# Mutations in a nanobody against a putative pterin-4-alpha-carbinolamine dehydratase

The target was a putative pterin-4-alpha-carbinolamine dehydratase from Actinomycetes.

Target sequence: MSKRTLLTEDEIAAGLAALPDWQREGGAIRRTAETADFRTAIRVVDQVAEAAEELDHHPDIDIRWRTLTFVLSTHSAGGLTGLDLTMAARIDRSLREA

Starting nanobody, numbered sequentially rather than by an antibody scheme: QVQLVESGGGLVQAGGSLRLSCAASGYTDNIFAMGWFRQAPGKEREGVAAMLWADDYPLYADSVKGRFTISRDKGKNTVYLQMDSLKPEDTATYYCAALWFIDGESVSLQWGQGTQVTVSS

Structure prediction before any mutation:
């Protein structure tokens, strides 16, 4: 299967069990996180940008002071794919290391 | 194709311990995560613990934090679930699960056959 193959319901459930800070919203997944300060939020966004370029898969990012919201979906597939899970794990890593 | 072989279930008294293991064989490159789910009769399957493979990062359900420990052996593609301070509420069929990338891009999910854990009071 390609990276743009839609995940089955079981795959989504199993993936989200490994991504407990992410919530499913329709055909997307979302995480909101707070960082220590604004500068840290921007550093996290920069790290996420590097990961997104590596994967050629980009989240929607909302920055409100030190609160970040990330939304992931695979628009070309009309739902969630393995790229969404992979990118979510990369975002989680950046947040943990901040 | 990944195949999962589970072991370590059984009957134990409350307060006791069990150690589950799950070995992945077959094509095991690019594992995303391996972990454990459980299902008690009449209840939905719930996540128990998982290991994010790239980071060695453990995750736990709130109901088991402090009592259960997930670990792994990278050389054998094996995860272990050490279950301490077991309670009757932990009684369930425990399933190993693995998510991995087949060709570095595709995701696949495999379940084990399940192993019974029964905690008597």

All structures and outcomes here were computed, and none was measured in an assay.

## Tyr57Asp

Scoring Tyr57Asp suggested much poorer binding to the target. In the starting binder, Tyr57 of CDR2 lay against target Arg96, but the mutant could not be placed reliably. Aspartate can pair with arginine, yet its charge apparently did not replace the broad surface of an aromatic ring.

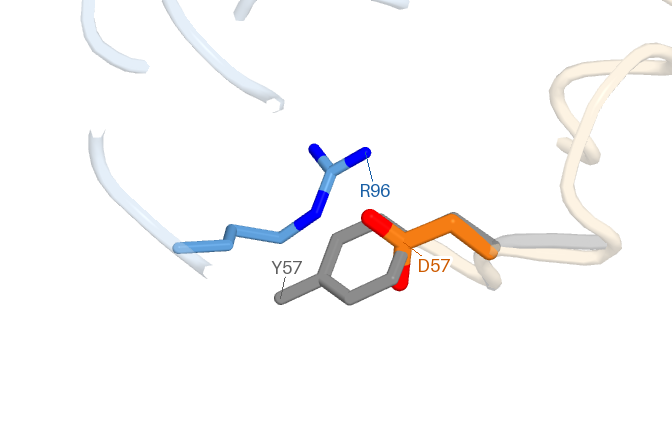
Tyr57Asp overlaid on the earlier pose, with the old side chain gray, the new one orange and target Arg96 blue. Each close-up shows one of several predicted models, with close polar atoms joined by dashes; the discussion ignores those that don't recur across predictions.

## Leu52Tyr

Leu52Tyr probably left the binder holding the target far less tightly. Leu52, also in CDR2, had rested on target Ala18, and no dependable binding mode emerged with tyrosine. The larger, stiffer side chain may not have fitted beside the target helix.

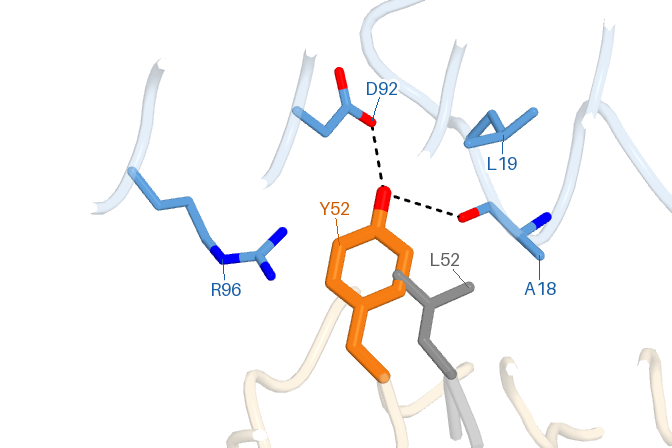
Leu52Tyr with target Ala18, Leu19, Asp92 and Arg96.

## Tyr57Leu

Introducing Tyr57Leu gave a decline in predicted binding. The ring that had met target Arg96 was gone, and the binder's placement became uncertain. Leucine cost less than aspartate had, suggesting that nonpolar bulk partly substituted for the ring.

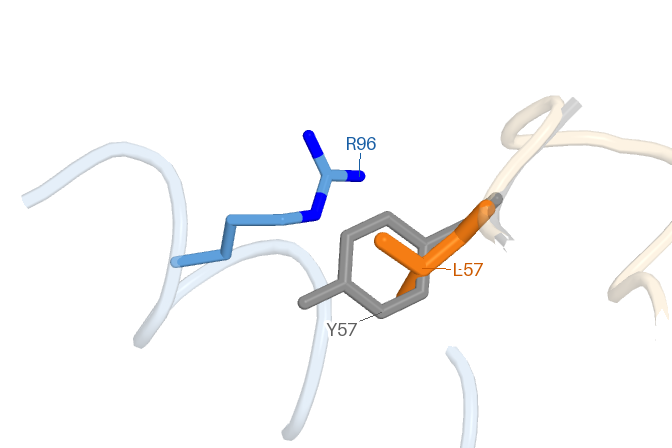
Tyr57Leu beside target Arg96.

## Ser108Tyr

The predicted effect of Ser108Tyr on affinity was beneficial, and this mutant replaced the starting design as the incumbent. Both serine and tyrosine at this CDR3 position only grazed target Glu11, so the contacts did not explain the gain.

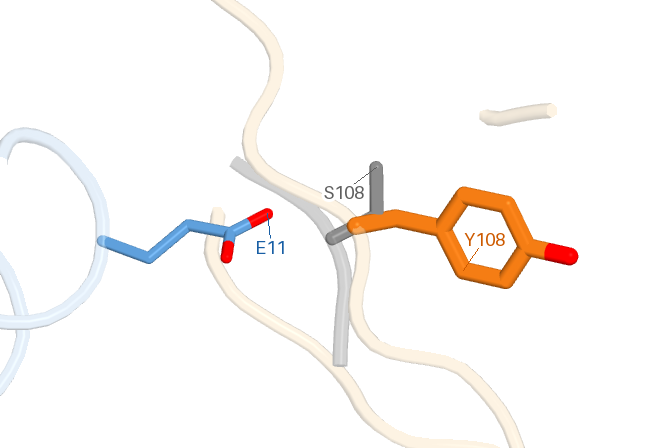
Ser108Tyr beside target Glu11.

## Leu52Arg

As far as modelled binding went, Leu52Arg was detrimental. Where leucine had simply touched target Ala18, arginine also hydrogen-bonded to its backbone, lay against Leu19 and Asp92, and formed a salt bridge with Asp92. However, it brought a positive charge close to target Arg96, and that repulsion may have outweighed the added contacts.

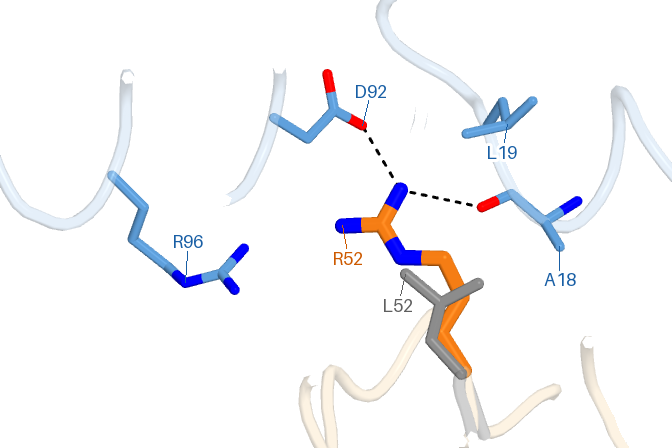
Leu52Arg with target Ala18, Leu19, Asp92 and Arg96.

## Phe101His

In our computational screen, Phe101His was predicted to weaken binding greatly. Phe101 in CDR3 had sat against target Gly82 and Leu85, whereas the mutant had no trustworthy placement. Histidine is smaller and more polar, and probably made a poor partner for this nonpolar stretch of helix.

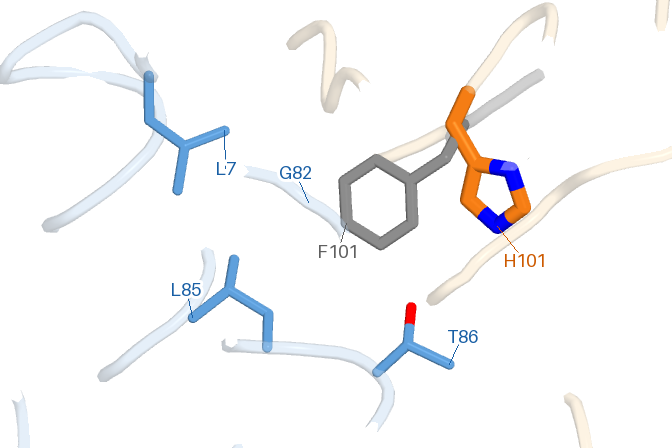
Phe101His overlaid on the earlier pose, with target Leu7, Gly82, Leu85 and Thr86.

## Leu52Tyr again

Scoring Leu52Tyr again, now alongside Tyr108, suggested much poorer binding. Replacing the leucine that touched target Ala18 once more left the complex uncertain, consistent with a local problem of fit that the CDR3 mutation did not relieve.

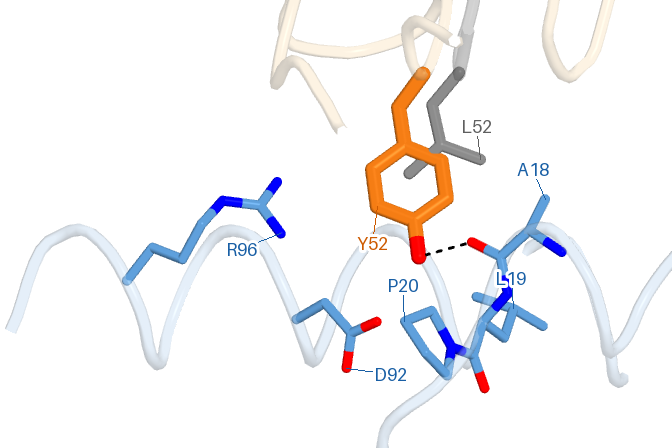
Leu52Tyr with target Ala18, Leu19, Pro20, Asp92 and Arg96.

## Tyr108Ala

Tyr108Ala was expected to leave the binder attached less tightly. Tyrosine had brushed target Glu11, while alanine kept no consistent contact with the target. So marginal a contact offered only a weak explanation for the loss.

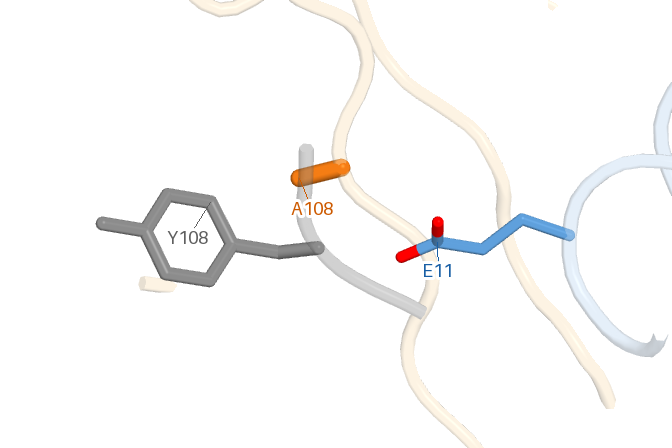
Tyr108Ala with target Glu11.

## Asp55Pro

Introducing Asp55Pro brought a steep decline in computed binding. In the incumbent, Asp55 of CDR2 formed a salt bridge with target Arg96, but the mutant could not be positioned with confidence. Proline both removes the charge and restricts the backbone, and either could have been responsible.

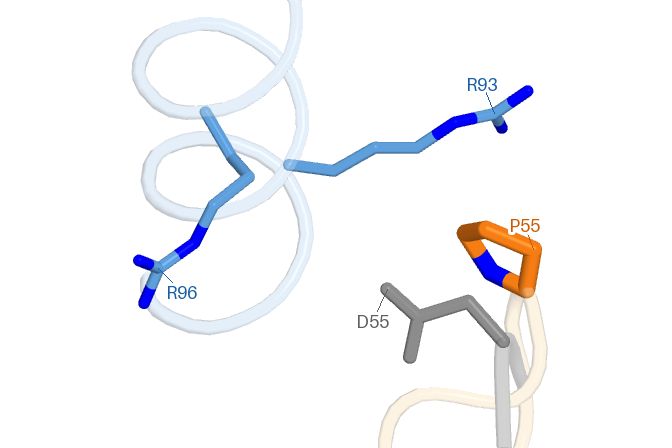
Asp55Pro with target Arg93 and Arg96.

## Ala54Glu

The computed effect of Ala54Glu on affinity was beneficial, making Ala54Glu/Ser108Tyr the incumbent. Like alanine, glutamate at this CDR2 position only skimmed target Arg93. New contacts appeared in CDR3: binder Glu105 made a backbone-to-backbone hydrogen bond with target Gly82 and leaned on Leu83, while binder Ser106 hydrogen-bonded to target Thr5. An extra negative charge near the target's arginines may have helped seat the whole binder.

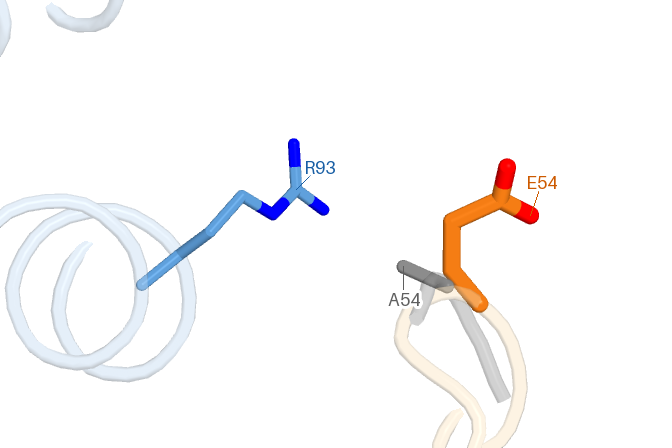
Ala54Glu beside target Arg93.

## Leu52Arg again

For predicted binding, Leu52Arg was strongly detrimental in the new incumbent. Replacing the leucine at target Ala18, arginine again hydrogen-bonded to that residue's backbone and paired with Asp92, close to the like charge of Arg96. Binder Asp55 gained packing against Arg96 but lost its salt bridge to Arg93. Binder Ala50 also parted from target Ala18, and binder Ser106 from target Thr5. The new ion pair seemed to come at the expense of existing interactions.

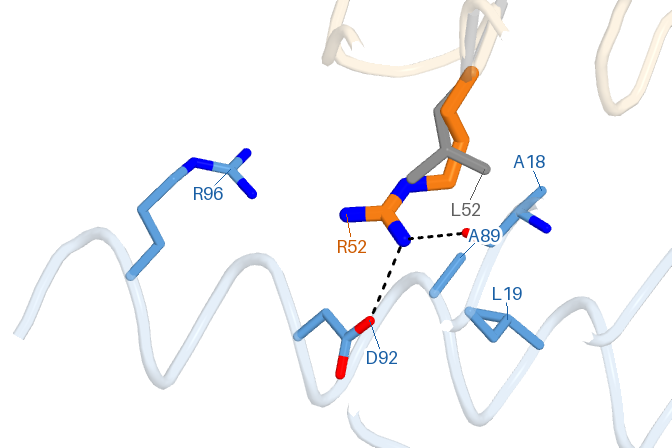
Leu52Arg with target Ala18, Leu19, Ala89, Asp92 and Arg96.

## Glu54Gly

In our screen, Glu54Gly was predicted to weaken binding sharply. The light touch on target Arg93 disappeared, as did the contacts of binder Glu105 and Ser106 that had arrived with Glu54. This supported a link between position 54 and the seating of CDR3, although glycine's flexibility could have mattered as well as the lost charge.

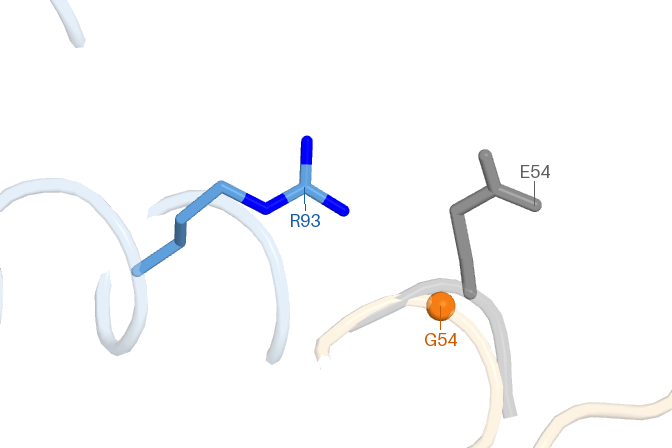
Glu54Gly with target Arg93.

## Asp55Gly

Scoring Asp55Gly suggested far poorer binding. The incumbent's Asp55 formed salt bridges with both target Arg93 and Arg96, which glycine hardly reached. The rest of CDR2 changed partners: Ala50 and Leu52 left target Ala18, Leu52 and Glu54 met target Ala89, and Glu54 also touched target Arg90. This packing evidently did not make up for the missing ion pairs.

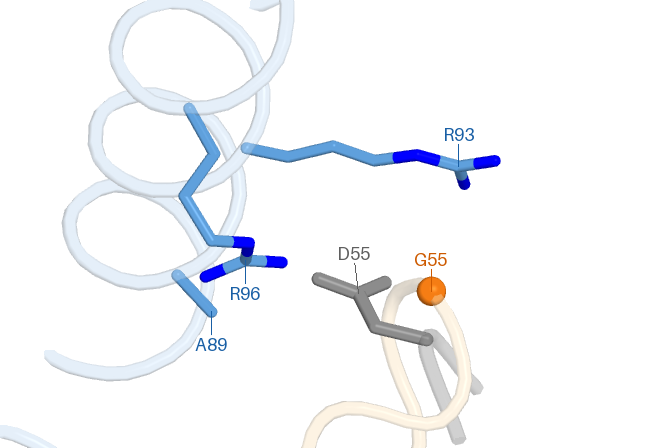
Asp55Gly with target Ala89, Arg93 and Arg96.

## Tyr108Ser

Tyr108Ser, a return to the starting residue, was predicted to leave the binder gripping the target more tightly. The mutant became the incumbent, retaining only Ala54Glu. Either side chain at 108 merely brushed target Glu11, but contacts shifted elsewhere. Binder Phe32 reached target Gly15, binder Glu105 met target Thr5, and binder Leu52 moved from target Ala18 to Ala89. Binder Phe101 lost target Thr86, and binder Ser106 lost its hydrogen bond to Thr5.

Tyrosine had been favored alongside Ala54, whereas serine was favored alongside Glu54. The preference thus depended on the rest of the binder, for reasons the local contacts did not reveal.

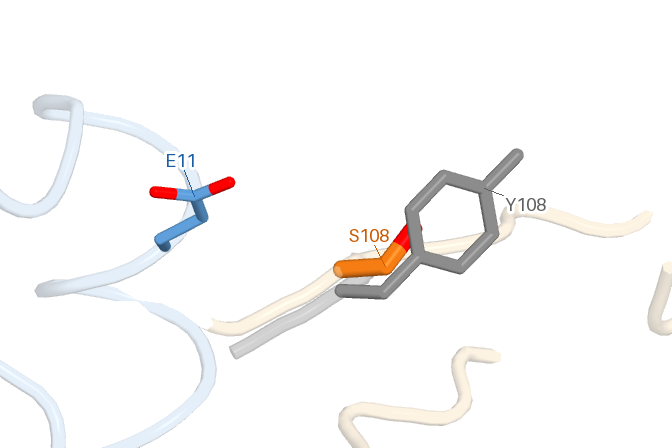
Tyr108Ser beside target Glu11.

## Asp55Glu

Introducing Asp55Glu produced a large decline in modelled binding, even though the charge was kept. Aspartate had bridged target Arg93 and Arg96, while glutamate only rested against Arg93. Binder Glu54 lost the salt bridge to Arg93 that it made in this incumbent, and binder Phe32 and Leu52 lost target Gly15 and Ala89, respectively. One extra methylene was apparently enough to misalign the charged groups.

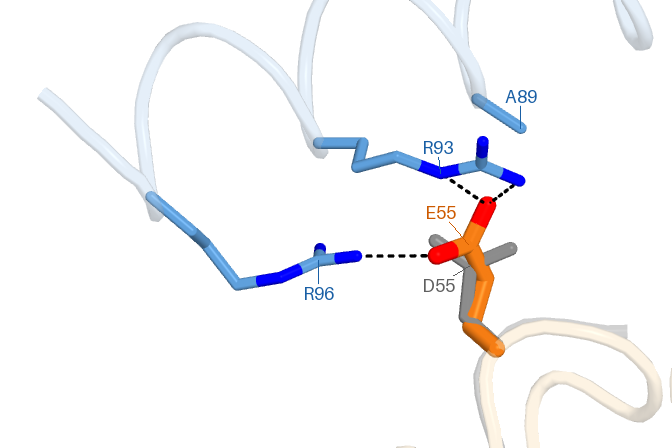
Asp55Glu with target Ala89, Arg93 and Arg96.

## Asp55Trp

The expected effect of Asp55Trp on affinity was severely detrimental. A bulky neutral ring replaced the carboxylate that had paired with target Arg93 and Arg96, and no reliable complex emerged. Together with proline, glycine and glutamate, this suggested that the position needed both the charge and the short reach of aspartate.

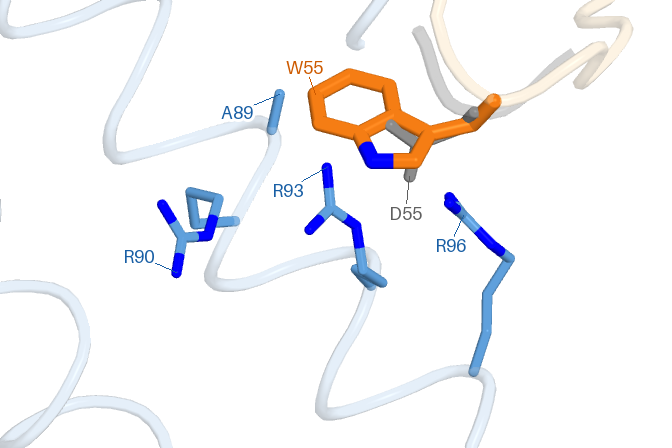
Asp55Trp overlaid on the earlier pose, with target Ala89, Arg90, Arg93 and Arg96.

## Phe32Asn

As far as predicted binding went, Phe32Asn was highly detrimental. Phe32 in CDR1 had covered a nonpolar patch formed by target Gly15, Leu19, Leu85 and Ala89, and without it the binder's position was uncertain. Small, polar asparagine probably could neither span that patch nor match its chemistry.

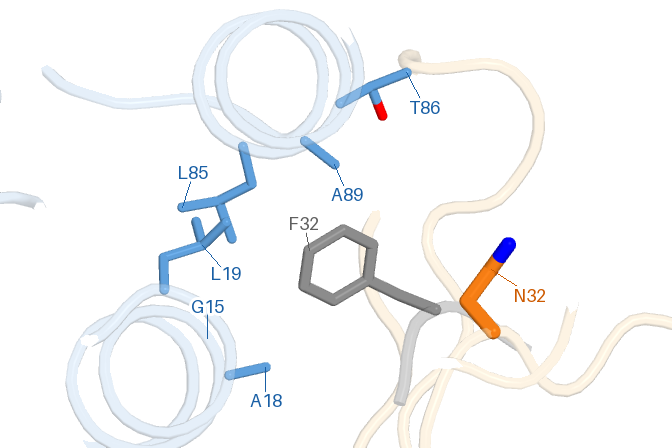
Phe32Asn with target Gly15, Ala18, Leu19, Leu85, Thr86 and Ala89.

## Final design and target preferences

The best design overall differed from the start only by Ala54Glu. It was predicted to bind far better, and its interface was modelled with confidence.

Final sequence: QVQLVESGGGLVQAGGSLRLSCAASGYTDNIFAMGWFRQAPGKEREGVAAMLWEDDYPLYADSVKGRFTISRDKGKNTVYLQMDSLKPEDTATYYCAALWFIDGESVSLQWGQGTQVTVSS

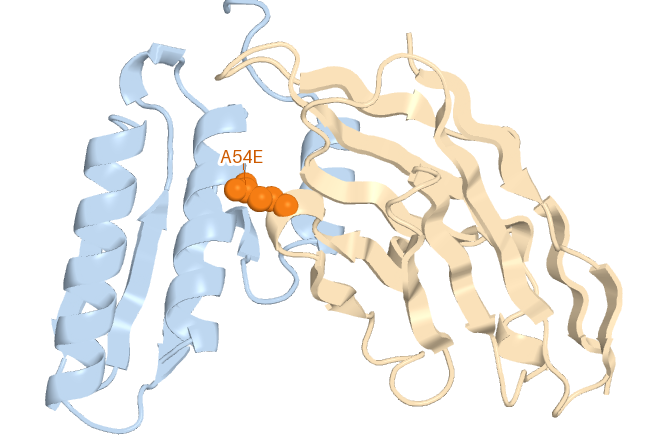
The whole final complex, with the target pale blue, the binder pale orange and the Ala54Glu side chain as orange spheres.

The predictions favored an acidic CDR2 facing the target's arginines: aspartate at binder position 55 to bridge Arg93 and Arg96, glutamate at 54 to pair with Arg93, and the ring of Tyr57 against Arg96. They also favored phenylalanine at binder positions 32 and 101, over the nonpolar target surface around Leu19, Gly82, Leu85 and Ala89, and a medium-sized nonpolar leucine at 52. Binder Phe37, Leu59, Leu99, Val107 and Leu109 added packing along the target from Leu7 to Pro20, but were never varied.

The predictions disfavored polar replacements for Phe32 or Phe101, tyrosine or arginine at 52, glycine at 54, loss of the ring at 57, and every substitute tried for Asp55, even glutamate. At the peripheral position 108, the favored residue depended on what stood at 54.